Designing an antibody Fv against heterocyst ferredoxin

An arginine among acidic neighbours was the most distinctive residue of this site on heterocyst ferredoxin from Nostoc sp. Structures and outcomes here came from computed predictions of the interface, with no affinity measured. Numbering runs sequentially along each chain.

Target: ASYQVRLINKKQDIDTTIEIDEETTILDGAEENGIELPFSCHSGSCSSCVGKVVEGEVDQSDQIFLDDEQMGKGFALLCVTYPRSNCTIKTHQEPYLA

Starting Fv: VH: QVQLQESGPGLVKPSETLSLTCTVSGFSVSDYNWHWVRQAPGKGLEWLGVIYYGGGTSYNTPFTSRLTISVDTSKNQFSLKLSSVTAADTAVYYCARGSQIAFDHWGQGTLVTVSS VL: EIVLTQSPDFQSVTPKEKVTITCRASQSIRKDVHWYQQKPDQSPKLLIKHASELESGIPSRFSGSGSGTDFTLTINSLEAEDAATYYCQQSKRLSLTFGQGTKLEIK

Modelled complex:
Amino acid sequence: ASYQVRLINKKQDIDTTIEIDEETTILDGAEENGIELPFSCHSGSCSSCVGKVVEGEVDQSDQIFLDDEQMGKGFALLCVTYPRSNCTIKTHQEPYLA
Amino acid sequence: QVQLQESGPGLVKPSETLSLTCTVSGFSVSDYNWHWVRQAPGKGLEWLGVIYYGGGTSYNTPFTSRLTISVDTSKNQFSLKLSSVTAADTAVYYCARGSQIAFDHWGQGTLVTVSS
Amino acid sequence: EIVLTQSPDFQSVTPKEKVTITCRASQSIRKDVHWYQQKPDQSPKLLIKHASELESGIPSRFSGSGSGTDFTLTINSLEAEDAATYYCQQSKRLSLTFGQGTKLEIK
Repeated sequence: ASYQVRLINKKQDIDTTIEIDEETTILDGAEENGIELPFSCHSGSCSSCVGKVVEGEVDQSDQIFLDDEQMGKGFALLCVTYPRSNCTIKTHQEPYLA
Repeated sequence: QVQLQESGPGLVKPSETLSLTCTVSGFSVSDYNWHWVRQAPGKGLEWLGVIYYGGGTSYNTPFTSRLTISVDTSKNQFSLKLSSVTAADTAVYYCARGSQIAFDHWGQGTLVTVSS
Repeated sequence: EIVLTQSPDFQSVTPKEKVTITCRASQSIRKDVHWYQQKPDQSPKLLIKHASELESGIPSRFSGSGSGTDFTLTINSLEAEDAATYYCQQSKRLSLTFGQGTKLEIK
């Protein structure tokens, strides 16, 4: 299945909704739609690609950087995050990891 | 630490609205996603719905016309309303915290009986 | 809707035995399955997330495995306090669904 994924970030002038297949990462889906998002490792081992899931469901079971509290608050490593519903995701969230 | 506590009437008449509140302590209700799950006596678990901290909701298909989940940030609570109840809605109702779609914290549950 | 079917529905078990509970999904859910323990008159407790990740604080005798449609919860050396009902839950698709449960009792 494919999902409507809304990517938002006011500072980066991003507010767009794209269609991403359930087996495509948010990062790859964004790139396929011409939206440049930050990344470094592509493997879920660093925080460069972190976003924050505001609405909807995702899977990032392959990530190895975030702790349980960060994930519980919605932080997700977009390079290893797959959509599991229509969702809204804030991009460029590395400065807000706490 | 996170604690969740369900509250509300234990007895509801058929055709009326079942209304429950989950009080969250230990952190802000606006920081996480919150679920309702129920369990009819002697039966298994049934997911009802979720409210996301951004304000959107998703409901289990059979309940979409009867279920409302909402948040009261000033009281640090979230709530369930289920309209037009029947005896089939008799169950223990649990509130739960979502952690990337797994339920890592649960309230103790409250039995709601639908009976004349 | 994704249906999860557990086997067995009920099992009478001896302490120290290895116990295996299965969960079969009606369609592929990759590893988007989670396991819960529910003791009588208690709320469910998360044991395993994403098929095989042991939740913090859960004894290492519990483990999970599987991918796709067939998943297994294993209790490697059963203890008396493990008598409970066990549920699998999928998170691949909304609506979220649970298996029907597997009740373990001690012989």

That arginine, target R84, paired with light-chain D32, while basic light-chain residues met target E22, E23, D59, D62 and D68. The heavy chain covered target K52 to E57 and the helix end around M71 to K73. Each variant was built on the best design so far, called the template.

The variant carrying light-chain K92Y and L94R had a far worse predicted interface than the template. K92 had formed salt bridges with target E22 and E23 and rested against R84, while L94 lay against target E57 and S85. The variant could not be placed reliably, so neither mutation could be singled out.

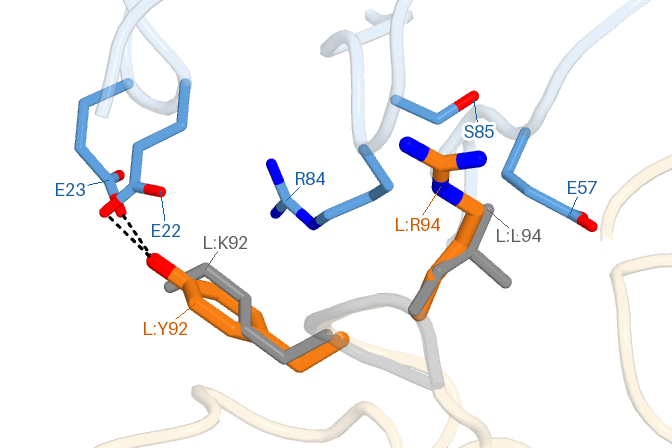
Light-chain K92Y and L94R, with old side chains gray, new ones orange, and target E22, E23, E57, R84 and S85 blue. Dashes in these pictures mark polar contacts in a single prediction; the discussion ignores those that don't recur across predictions.

The modelled interaction of the heavy-chain G56H variant lost strength against the template. Glycine had hydrogen-bonded to target E55 through its backbone. Histidine also bonded to E55 and packed against it, but heavy-chain Y52 and light-chain L94 lost their packing with target E57. The added bulk may have disturbed the surrounding fit.

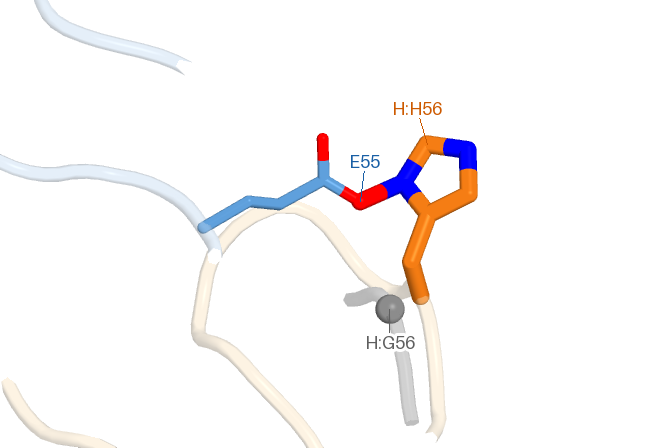
Heavy-chain G56H beside target E55.

With heavy-chain D31E and Y53R introduced, predicted affinity rose sharply, and this variant became the template. D31 had only grazed target K73, whereas the longer glutamate formed a salt bridge with it. Y53 had lain across several residues and hydrogen-bonded to the backbone of target V53; arginine bonded to the backbones of V53, G72 and K73, as suits a side chain rich in hydrogen-bond donors. Either mutation, or both, could have supplied the gain.

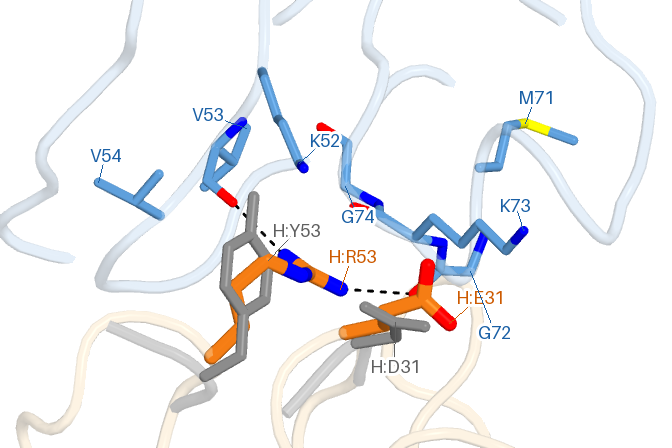
Heavy-chain D31E and Y53R with target V53, V54, G72 and K73.

Heavy-chain Y32Q greatly reduced predicted engagement of the target. The tyrosine had covered target G72 and K73. Glutamine kept contact with G72 and bonded to its backbone, but left K73, which also lost its salt bridge to heavy-chain E31. The ring probably helped hold that lysine in place.

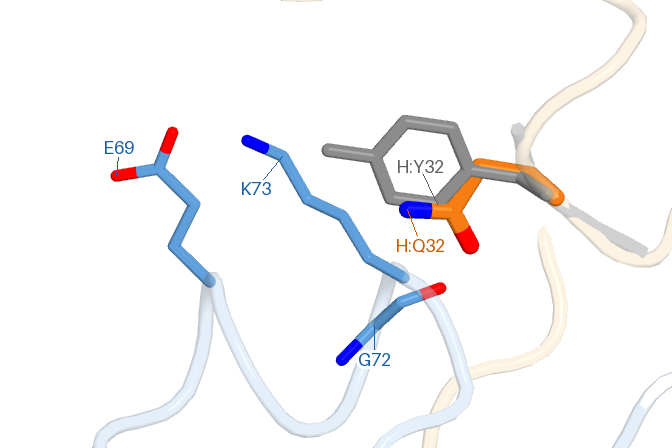
Heavy-chain Y32Q near target E69, G72 and K73.

The computed interface for light-chain K92R was far worse than the template's. Lysine had paired with target E22; arginine paired with D59 instead and sat near the positive R84. The salt bridge from heavy-chain E31 to target K73 also disappeared. Conserving charge had not conserved the contacts in this model.

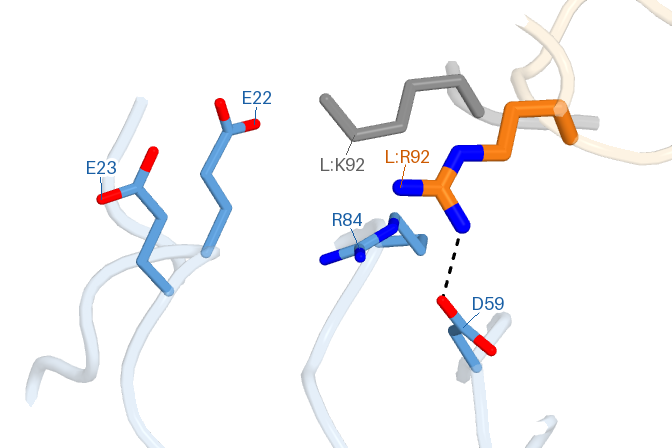
Light-chain K92R among target E22, E23, D59 and R84.

The variant with heavy-chain E31F and R53T was predicted to lose much of the template's strength. Phenylalanine still touched target K73 but could not pair with its charge. Threonine, apparently too short, only brushed target V53 and V54 and made none of arginine's backbone hydrogen bonds. The two losses could not be weighed separately.

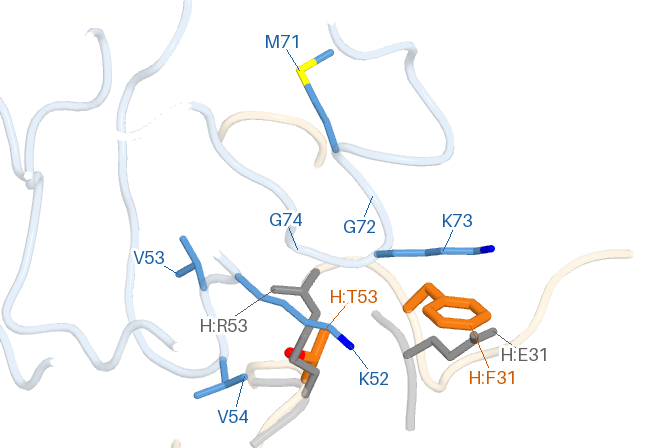
Heavy-chain E31F and R53T with target V53, V54, G72 and K73.

With heavy-chain S99N, expected affinity rose slightly, and the mutation was carried forward. Serine had scarcely reached target D68 and G72. Asparagine hydrogen-bonded to both backbones and settled against G72, while heavy-chain Q100 gained a bond to the backbone of target M71. A little more polar reach seemed to suit this helix.

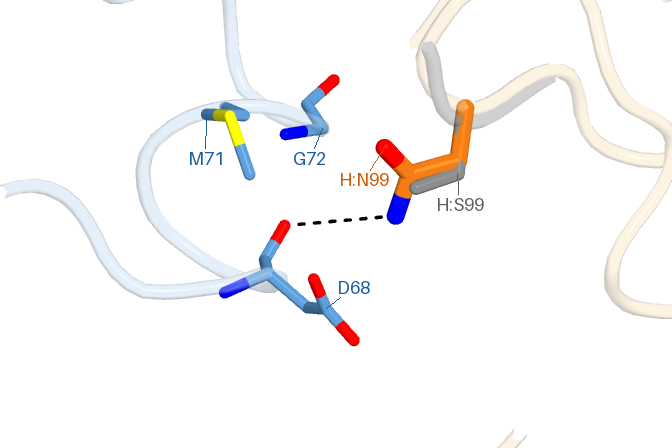
Heavy-chain S99N beside target D68, M71 and G72.

Light-chain R30N left predicted engagement comparable to the template's and was not kept. A salt bridge to target E23 became a hydrogen bond, and a positive charge near target R84 was removed. Light-chain K31 also lost its salt bridge to target D62. Reduced repulsion may have offset reduced attraction.

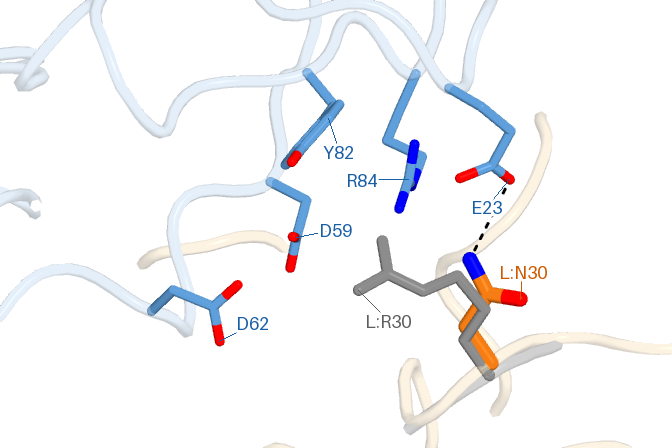
Light-chain R30N with target E23, D59, D62 and R84.

For heavy-chain V50K, the predicted interface was worse than the template's. Valine had hardly met target E57, and lysine formed a salt bridge with it. However, heavy-chain E31 lost its hold on target K73, and heavy-chain R53 its packing with target G74. The new pair apparently cost more elsewhere than it returned.

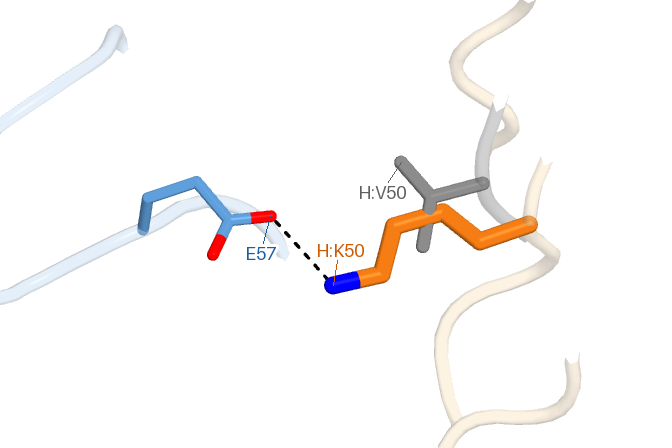
Heavy-chain V50K beside target E57.

The modelled interaction of the heavy-chain W34L variant gained a little strength, making it the template. Neither tryptophan nor leucine touched the target consistently, so the contacts did not explain the gain.

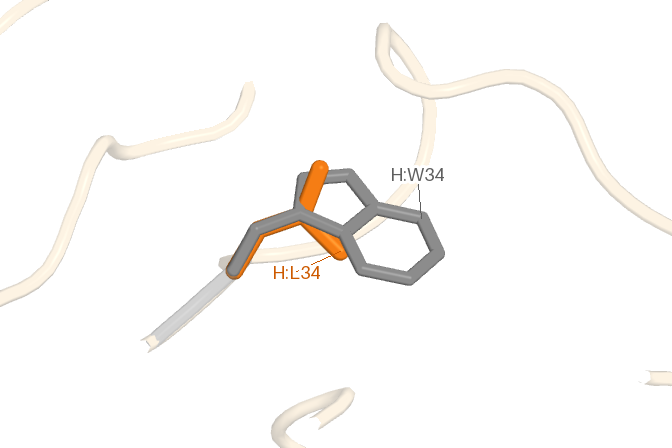
Heavy-chain W34L, with no target residue close enough to draw.

With heavy-chain V50Y and R53F introduced, predicted affinity fell steeply. V50 had made little contact, while R53 had bonded to the backbones of target V53, G72 and K73. A phenylalanine side chain cannot donate those bonds, and tyrosine may have crowded position 50, but no dependable pose emerged to check either idea.

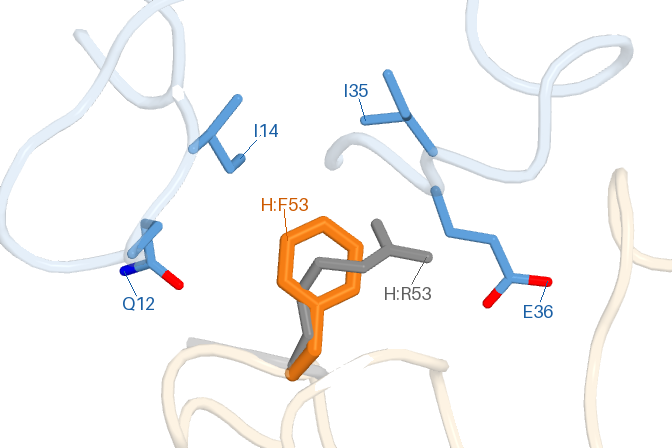
Heavy-chain R53F, with the earlier binder laid onto the new pose, near target Q12, I14, I35 and E36.

Together, light-chain K92R and R93Q left computed engagement about level, and the template stayed. This time R92 kept lysine's salt bridges to target E22 and E23 and its packing against R84. Q93 gave up a salt bridge to target E22 and only skimmed Y3 and R84. Arginine at 92 thus seemed tolerable in some settings, though both its neighbour and the template had changed since it was tried alone.

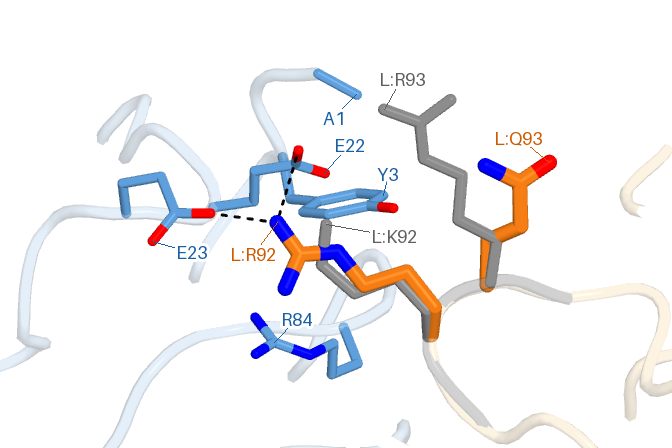
Light-chain K92R and R93Q with target Y3, E22, E23 and R84.

The predicted interface for heavy-chain E31Y with Q100M was worse than the template's. Methionine extended glutamine's packing from target M71 to D59 and Q60, while tyrosine touched target K73 without glutamate's salt bridge. The lost charge pair was a plausible cause, although methionine may also have suited its polar surroundings poorly.

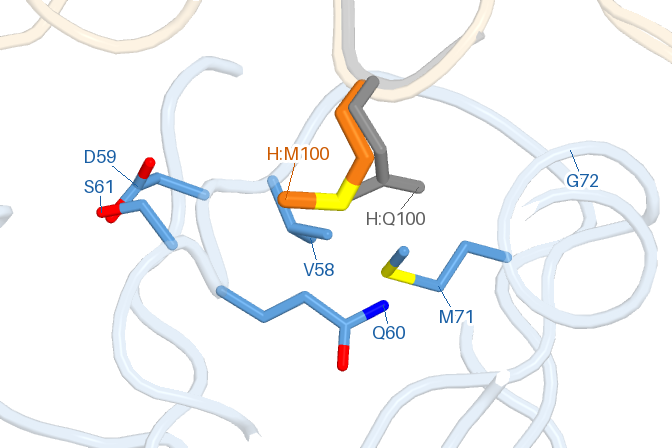
Heavy-chain Q100M near target D59, Q60 and M71.

The variant with heavy-chain G98Y and light-chain R30M was predicted to bind far more weakly than the template. G98 had lain just within reach of target G72, and R30 had paired with target D59 and D62 and bonded to S61. No trustworthy pose was found, so crowding by tyrosine and loss of arginine's polar contacts both remained possible causes.

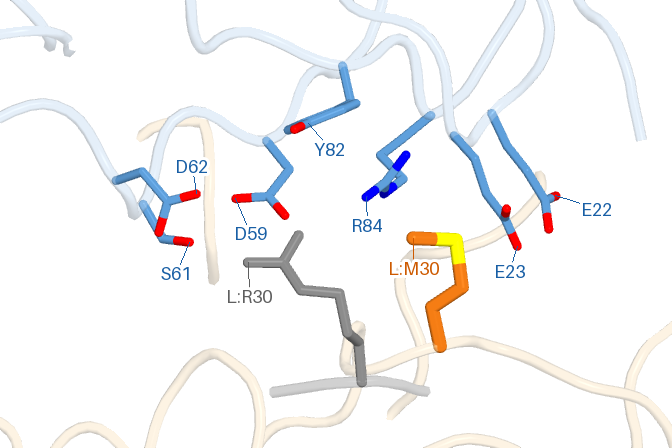
Light-chain R30M with target D59, S61, D62 and R84.

The best design overall carried heavy-chain D31E, W34L, Y53R and S99N with an unchanged light chain. Its interface was modelled with confidence and predicted to be far better than the starting one.

Final Fv: VH: QVQLQESGPGLVKPSETLSLTCTVSGFSVSEYNLHWVRQAPGKGLEWLGVIYRGGGTSYNTPFTSRLTISVDTSKNQFSLKLSSVTAADTAVYYCARGNQIAFDHWGQGTLVTVSS VL: EIVLTQSPDFQSVTPKEKVTITCRASQSIRKDVHWYQQKPDQSPKLLIKHASELESGIPSRFSGSGSGTDFTLTINSLEAEDAATYYCQQSKRLSLTFGQGTKLEIK

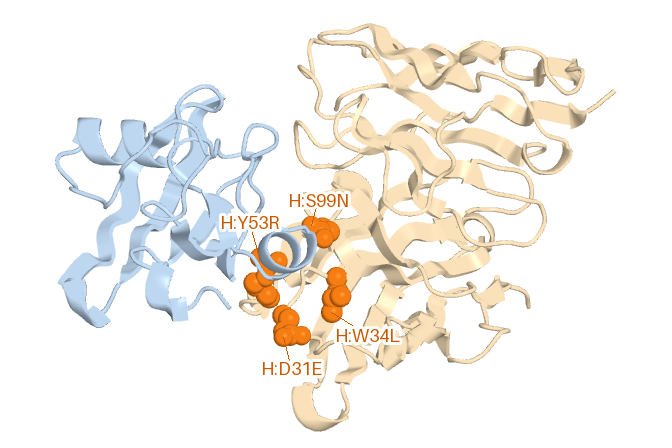
The final complex, with the target pale blue, the binder pale orange and the mutated side chains as orange spheres.

The predictions favored a heavy chain that gripped the helix end around target G72 and K73: glutamate at 31 for the lysine's charge, tyrosine at 32 for packing, and arginine at 53 and, more modestly, asparagine at 99 for backbone hydrogen bonds. Every variant seen to lose the salt bridge to target K73 fared worse, although its contribution was never isolated. In the heavy chain, glycine was also preferred at 56, valine at 50 and, slightly, leucine at 34.

On the light chain, the favored design faced the target's acidic loops with basic residues at 30, 31, 92 and 93. Lysine was the safer choice at 92, while neutral amides appeared tolerable at 30 and, alongside K92R, at 93. The predictions argued against enlarging heavy-chain 50 or 56, removing the ring at heavy-chain 32, and combinations that traded charged interface residues for aromatic or nonpolar ones.